The target is 4a-hydroxytetrahydrobiopterin dehydratase from Rhodotorula.

Target sequence: MLAHVLSRQHGARVLSSVTQRMSSTSNAALRRQLASPESLEGLQQKGWIVASGPGEGTQKLTRDYKFPNFIEAWGFMSRVAIWAEKLNHHPEWSNVYNRVSIALTTHDEGNRLTALDVKMADRIEQLAGEQAS

Starting minibinder sequence: GEEPPPFKFKFRMHMTDAEWKLLRKAAKGKGSLKDRVKRLEEEMMKQMKPEGFPPEMMKEMEKIFKKNMKEILKED

The two are predicted to dock like this:
């Protein structure tokens, strides 16, 4: 930590070198953080479901989407796939014609829900909204 | 407001954890992000492919994926 006091006014900033990253937490670190209850509530209000996973103590975030036809569903799935590769975090999913079902969990955390699951779910919601417009 | 589609396609992709892991393995760890994403498209197309799609639809799907790749990866 470098102590760069910006102002004698109070709260002088020493942050120039310590905070050159905009405080973004890496995807690797997010994969190790359990999702907060507040973040899961936010997703539930958007239509996501926190469901039990296949084993005891496991969870999944699930969401179903419906599009006008298969080509629109494909457009959505292609964007989700590209973002999943960017974030190095991939959903389980299925598609039947115009419907896409998505499930997120973090296998490396014993199939628990992590902040990375939340980040990916938020992105998926954004992509679904863009596809429908 | 959901209507049945005017033309009934029975195309589907259903990925188990094992299939999805294979897709990630095929895409992961090799080349640039762009190269990995392109490989991922190839595997997704393969999972959907055999009996479902007319050639024109396959072309359109590839075009859509390429456009989305350019937009999201910004080609930069």
């Amino acid at each position: 930590m470098l102590a760069h006091v910006l102002s004698r006014q109070h709260g002088a900033r020493v942050l120039s070198s310590v905070t050159q990253r905009m405080s973004s937490t890496s995807n690797a670190a997010l994969r190790r953080q359990l999702a907060s209850p507040e973040s899961l509530e936010g997703l539930q209000q958007k239509g996501w479901i926190v469901a039990s996973g296949p084993g005891e103590g496991t969870q999944k975030l699930t969401r179903d989407y419906k599009f006008p036809n298969f080509i629109e569903a494909w457009g959505f799935m292609s964007r989700v796939a590209i973002w999943a590769e960017k974030l190095n975090h991939h959903p389980e999913w299925s598609n039947v014609y115009n419907r896409v079902s998505i499930a997120l969990t973090t296998h490396d955390e014993g199939n628990r829900l992590t902040a990375l699951d939340v980040k990916m779910a938020d992105r998926i919601e954004q992509l679904a909204g863009e596809q429908a417009s | 407001g959901e209507e049945p589609p005017p033309f009934k396609f029975k195309f589907r992709m259903h990925m188990t954890d094992a299939e999805w892991k294979l897709l990630r393995k095929a895409a992961k760890g090799k080349g640039s992000l762009k190269d990995r994403v392109k490989r991922l498209e190839e595997e997704m197309m393969k999972q959907m492919k055999p009996e479902g799609f007319p050639p024109e639809m396959m072309k359109e799907m590839e075009k859509i994926f390429k456009k989305n790749m350019k937009e999201i990866l910004k080609e930069d």

Every structure and binding outcome here is a computed prediction, not a measurement.

The first candidate changes the binder by Trp20→Tyr + Met44→Gly and is predicted to bind more weakly than the starting design. In the first helix, tyrosine still touches the target's His90, but loses tryptophan's contact with Trp93 and its hydrogen bond to the Pro91 backbone. In the second helix, glycine gives up methionine's hold on target Trp74, Met77, Ala81 and Trp93. Both changes remove nonpolar surface, so either could be responsible.

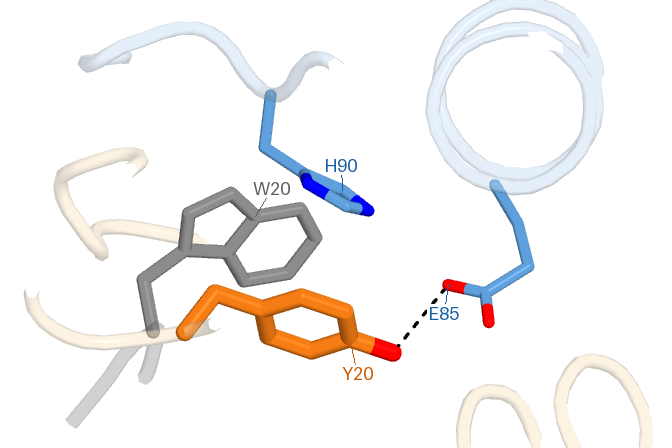
Trp20→Tyr near target Glu85 and His90, with the old side chain gray, the new one orange and target residues blue. Dashes in these pictures mark polar contacts in a single prediction; the text goes by what most predictions agree on, which may be fewer bonds.

With Phe11→Met + Leu73→Ile, predicted binding is essentially unchanged. The binder's loop residue Met11 settles against target Phe70 and Tyr97, forming a backbone hydrogen bond with the latter. In the third helix, isoleucine only grazes target Ile82 and loses Lys86, perhaps offsetting that gain.

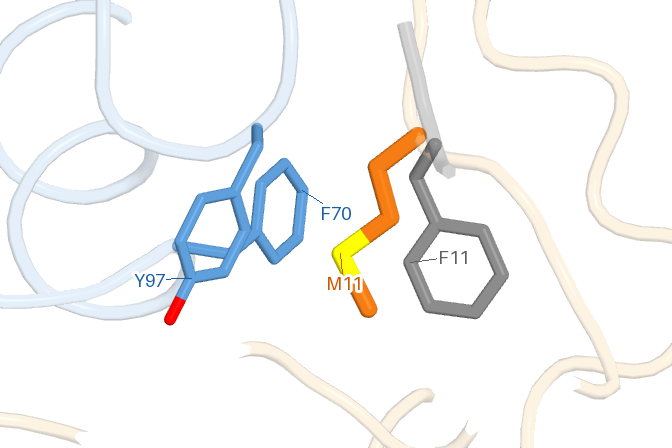
Phe11→Met beside target Phe70 and Tyr97.

Arg24→Gln + Asn68→Gln also leaves predicted binding about the same. Binder position 24 loses contact with target His90. Gln68 stays against target Arg79 but lacks asparagine's hydrogen bonds to Ser78 and the Gly75 backbone, which suggests those bonds are dispensable here.

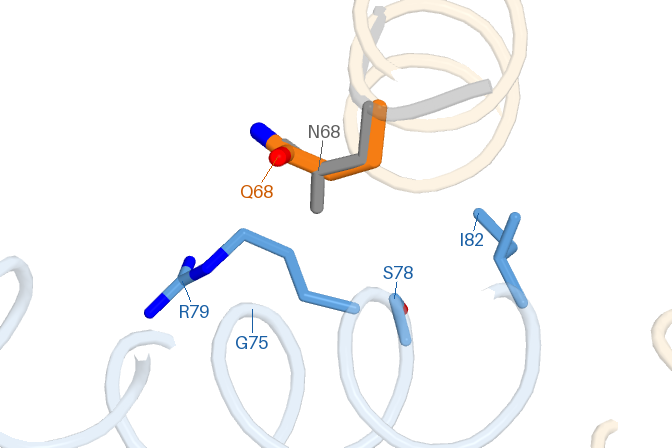
Asn68→Gln among target Gly75, Ser78, Arg79 and Ile82.

Val37→Met + Phe65→Leu makes no appreciable difference to predicted binding. The longer methionine extends to target Lys86, while the smaller leucine keeps target Trp74 and Ser78 but releases Ile82. The binder's Leu40 and Met69 pick up that isoleucine, possibly compensating.

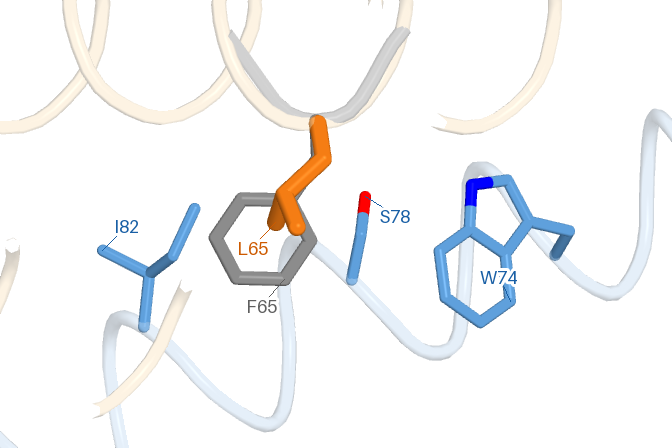
Phe65→Leu with target Trp74, Ser78 and Ile82.

For Met13→Asn + Arg24→Gln, predicted binding holds steady. In the binder's strand, position 13 loses contact with target Trp93 but keeps its hydrogen bond to Asn95, which uses only backbone atoms. Gln24 touches target His90 this time and hydrogen-bonds to Asn88.

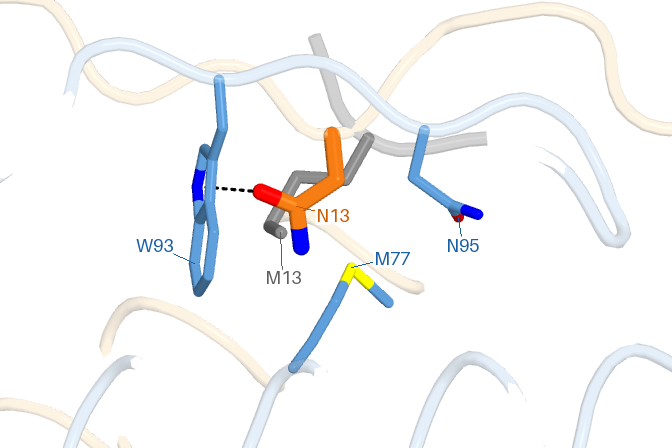
Met13→Asn near target Met77, Trp93 and Asn95.

Glu2→Lys + Pro5→Glu is predicted to bind about as tightly as the start. The binder's N-terminal loop gives up a salt bridge to target Arg99 and contacts with Lys66 and Tyr97, so these interactions appear to contribute little.

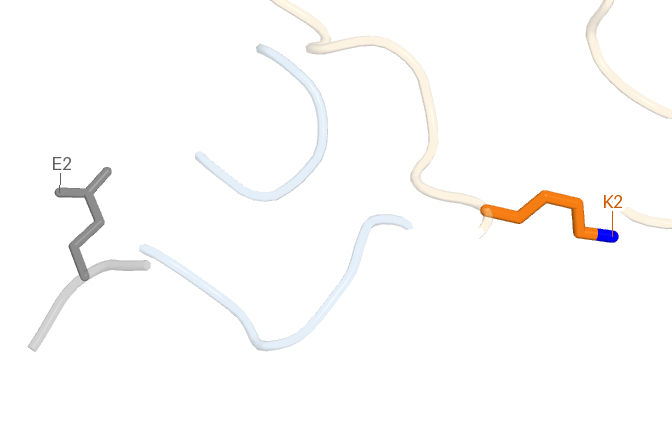
Glu2→Lys, with no target residue close enough to draw.

Arg24→Thr + Ile72→Glu leaves predicted binding level. Thr24 hardly reaches the target. At binder position 72, packing against target Arg79, Ile82 and Trp83 gives way to a salt bridge with Arg79 and a hydrogen bond to Trp83. The nearby negative charge of target Glu130 may limit any benefit.

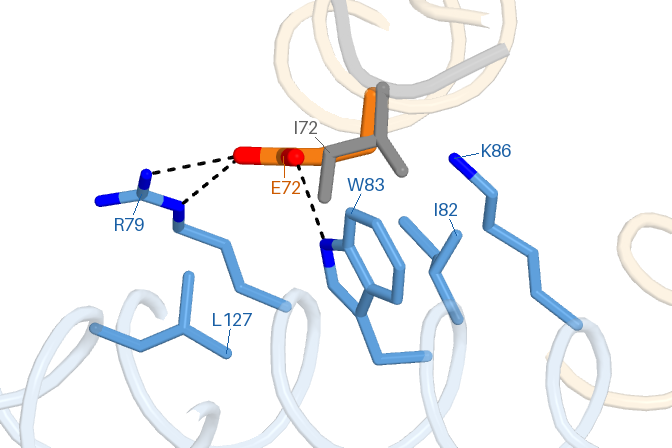
Ile72→Glu among target Arg79, Ile82, Trp83 and Lys86.

The candidate Arg24→Asp + Phe65→Tyr + Asn68→Glu is predicted to bind far more weakly. It cannot be placed reliably on the target, so there are no new contacts to interpret. Added negative charge or a buried hydroxyl could be costly, but the effects cannot be separated.

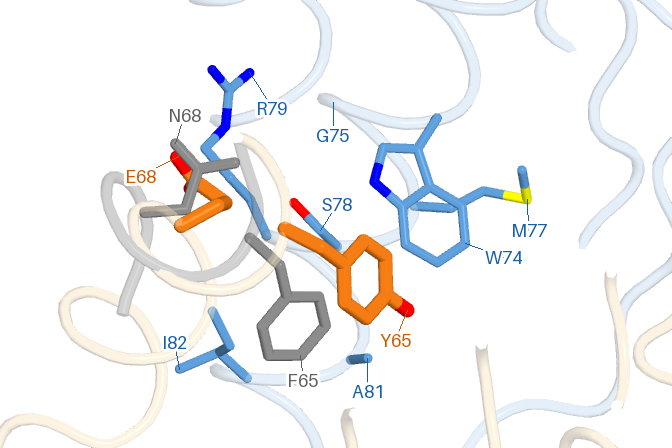
Asn68→Glu and Phe65→Tyr overlaid on the earlier pose, near target Trp74, Ser78, Arg79 and Ile82.

After Glu2→Lys + Met15→Phe + Asp17→Glu, predicted binding is much the same. Phenylalanine loses the packing and backbone hydrogen bond that tied the binder's strand to target Trp93. Glu17, in the binder's first helix, may make up for this through a salt bridge to target Arg31 and contact with His107. Lys2 again makes no lasting contact.

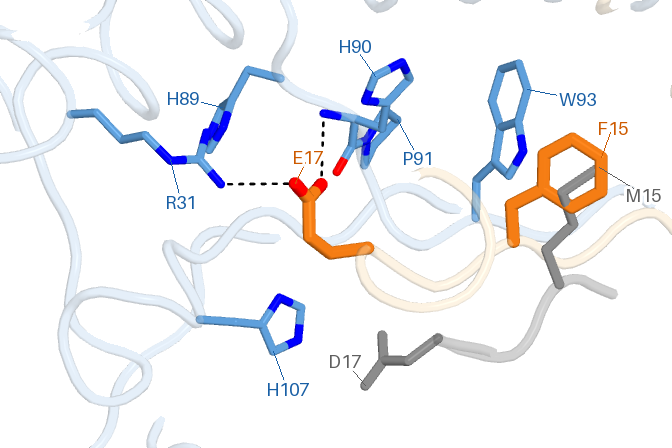
Asp17→Glu and Met15→Phe near target Arg31, Pro91, Trp93 and His107.

Met48→Tyr + Phe65→Ser is predicted to bind more tightly and becomes the current lead. From the loop after the second helix, tyrosine keeps contact with target Phe70 and Trp74, drops Met77 and adds a hydrogen bond to Asn95. A ring with a polar tip plausibly suits this aromatic patch with a polar edge. Serine trades phenylalanine's broad packing for a hydrogen bond to target Trp74. Both changes carry forward, and neither can be credited alone.

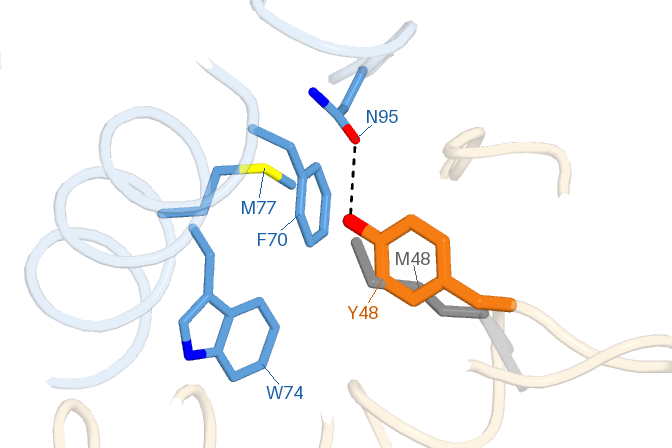
Met48→Tyr among target Phe70, Trp74, Met77 and Asn95.

On this new lead, Glu3→Lys + Tyr48→Phe + Asn68→Phe sharply reduces predicted binding. No dependable bound arrangement emerges. The phenylalanines lack the groups that hydrogen-bonded to target Asn95, Gly75 and Ser78, and the one at position 68 adds considerable bulk, but the cause remains uncertain.

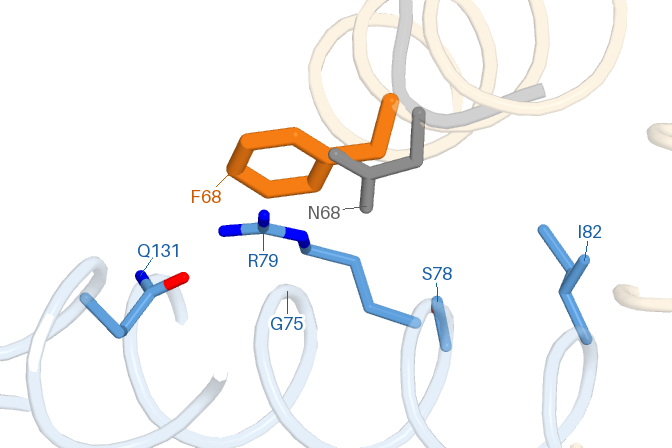
Asn68→Phe near target Gly75, Ser78, Arg79 and Ile82.

Pro4→Glu + Glu75→Gln matches the current lead in predicted binding. These positions lie in loops at opposite ends of the binder chain, with little or no target contact before or after.

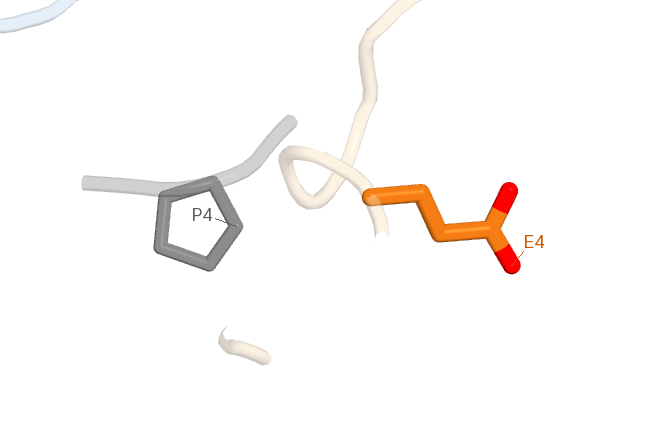
Pro4→Glu, with no target residue within drawing range.

With Pro5→Leu + Asp17→Thr + Asn68→Phe, predicted binding is greatly reduced. Leu5 loses target Tyr97, while Thr17 gains hydrogen bonds to target Glu92 and His107. Phe68 lies against target Gly75 and Arg79 without asparagine's hydrogen bonds. Glutamine lost those bonds with no evident penalty, so the large nonpolar ring is a likelier culprit than the missing bonds, though it is never tested alone.

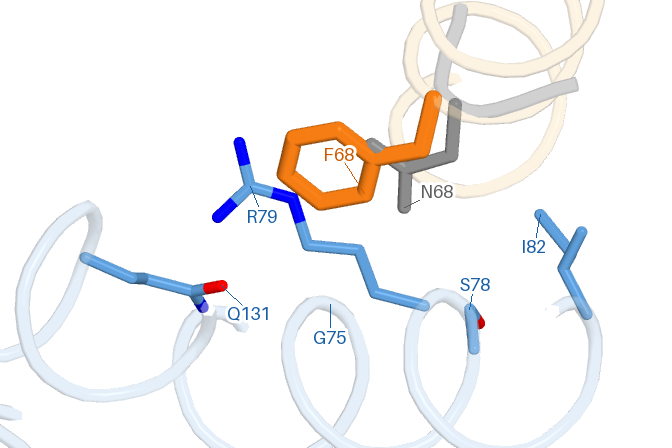
Asn68→Phe alongside target Gly75, Ser78, Arg79 and Gln131.

His14→Lys + Leu33→Val + Glu41→Met improves predicted binding, and all three changes join the current lead. In the second helix, Met41 replaces glutamate's hydrogen bond to target Ser78 with packing across Ser78 and Ile82. An uncharged side chain may better suit this largely nonpolar surface. Lys14 touches target Ser94 without histidine's hydrogen bond, and Val33 has no lasting contact. The binder's Arg36 also regains a salt bridge to target Glu85, while its Ser65 loses the bond to target Trp74, so the gain has no single clear source.

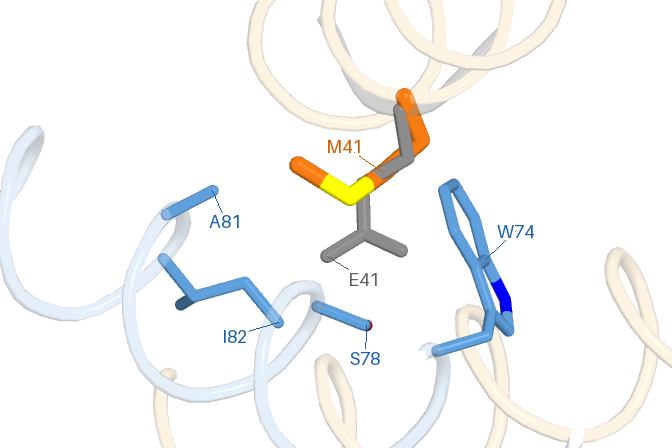
Glu41→Met among target Trp74, Ser78, Ala81 and Ile82.

Pro4→Glu + Ser65→Phe is predicted to bind more weakly. Glu4 makes a backbone hydrogen bond to target Tyr97, and the restored phenylalanine presses against target Trp74, Ser78, Ala81 and Ile82, a surface serine only skimmed. Yet the binder's Phe11, Met13 and Trp20 each lose contact elsewhere. Since Pro4→Glu was tolerated earlier, the ring may be disturbing the wider fit.

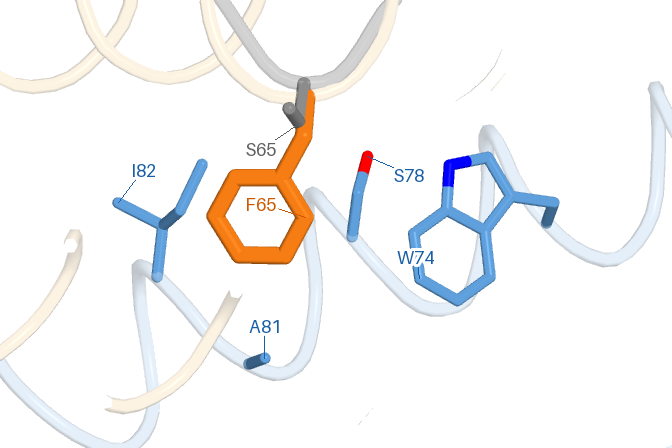
Ser65→Phe facing target Trp74, Ser78, Ala81 and Ile82.

Phe53→Met + Glu60→Lys is predicted to bind more tightly, making it the current lead. The binder's loop position 53 still meets target Phe70, and position 60 in the third helix still meets target Ile71. Methionine's flexibility or the reversed charge might help, but the contacts do not explain the improvement.

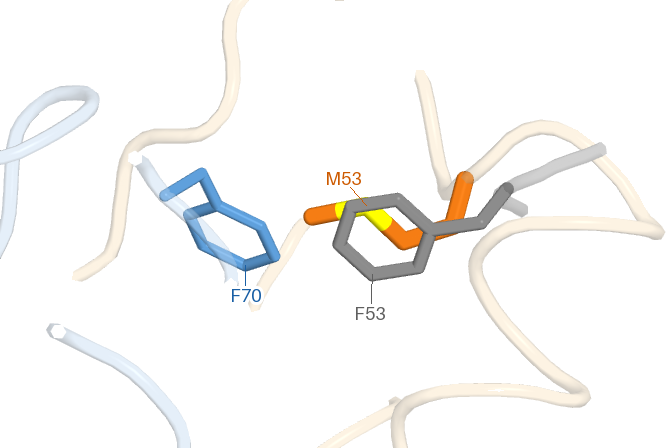
Phe53→Met next to target Phe70.

For Glu2→Lys + Phe7→Val, predicted binding is reduced. Neither loop position holds the target before or after, so any effect seems indirect. Elsewhere, binder Thr16 and Tyr48 lose packing against target Glu92 and Asn95, respectively. Earlier tolerance of Glu2→Lys points tentatively to Phe7→Val.

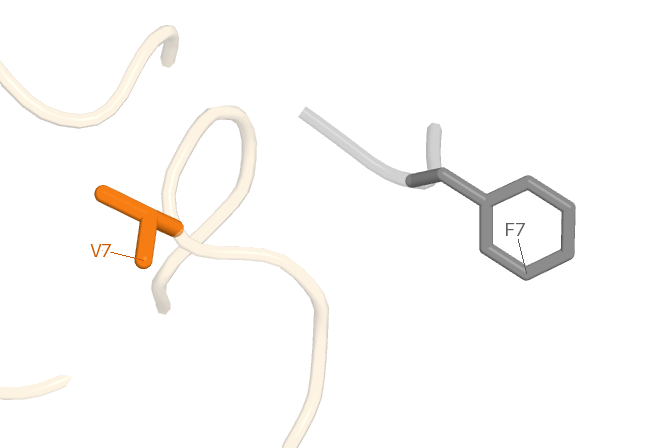
Phe7→Val, with no target residue near enough to show.

Phe7→Val + Ser65→Phe likewise weakens predicted binding. Phe65 again covers the target helix around Ser78, and other contacts rearrange: binder Met13 switches from target Met77 to Trp93, and binder Arg24 and Leu40 lose packing against target Glu85. Val7 stays off the target. Each change has already appeared in a candidate with reduced predicted binding, so either may contribute.

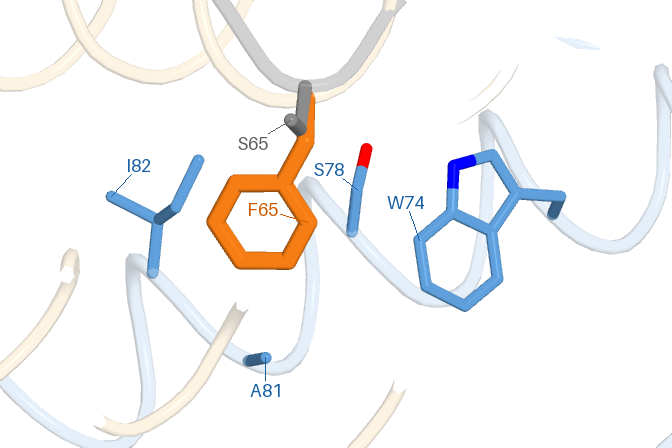
Ser65→Phe with target Trp74, Ser78, Ala81 and Ile82.

Lys14→Tyr + Trp20→Tyr is predicted to bind more weakly than the current lead. Tyr14 preserves contact with target Ser94. Tyr20 touches target His90 and hydrogen-bonds to Trp93 and the Pro91 backbone, but loses tryptophan's packing against Ala81, Pro91 and Trp93. As in the first candidate, the smaller ring seems unable to fill this site.

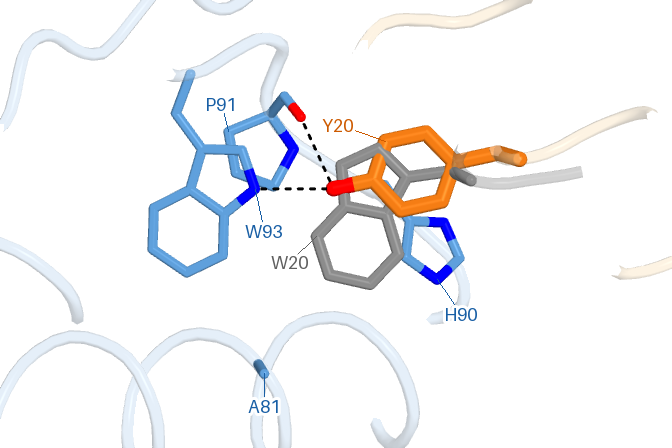
Trp20→Tyr among target Ala81, His90, Pro91 and Trp93.

The best design overall carries His14→Lys + Leu33→Val + Glu41→Met + Met48→Tyr + Phe53→Met + Glu60→Lys + Phe65→Ser. It is predicted to bind far more tightly than the start, with a confidently modelled interface.

Final sequence: GEEPPPFKFKFRMKMTDAEWKLLRKAAKGKGSVKDRVKRLMEEMMKQYKPEGMPPEMMKKMEKISKKNMKEILKED

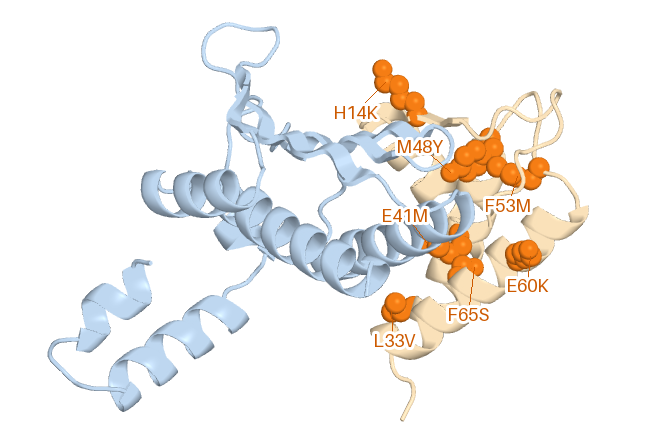
The final complex, with the target pale blue, the binder pale orange and side chains that differ from the start as orange spheres.

The predictions favor a binder that covers the target's nonpolar face, from Phe70 and Trp74 to Ala81 and Ile82, with adaptable hydrophobic side chains. Here these include methionines at binder positions 41, 44, 45, 53, 57 and 61, joined by Tyr48, whose hydroxyl can reach target Asn95. Binder positions 11, 13 and 15 supply backbone hydrogen bonds to target Tyr97, Asn95 and Trp93, with some freedom in side chain. Position 20 appears to need tryptophan's broad ring beside target His90 and Trp93, while binder Arg24 and Arg36 pair with target Glu85.

In the third helix, the predictions lean toward a small residue at 65 and a neutral amide at 68. They argue against aromatic bulk at either position, against shrinking the binder's Trp20 or Met44 and, less clearly, against replacing its Phe7 with valine. Because the changes were made in groups, each of these preferences is an inference.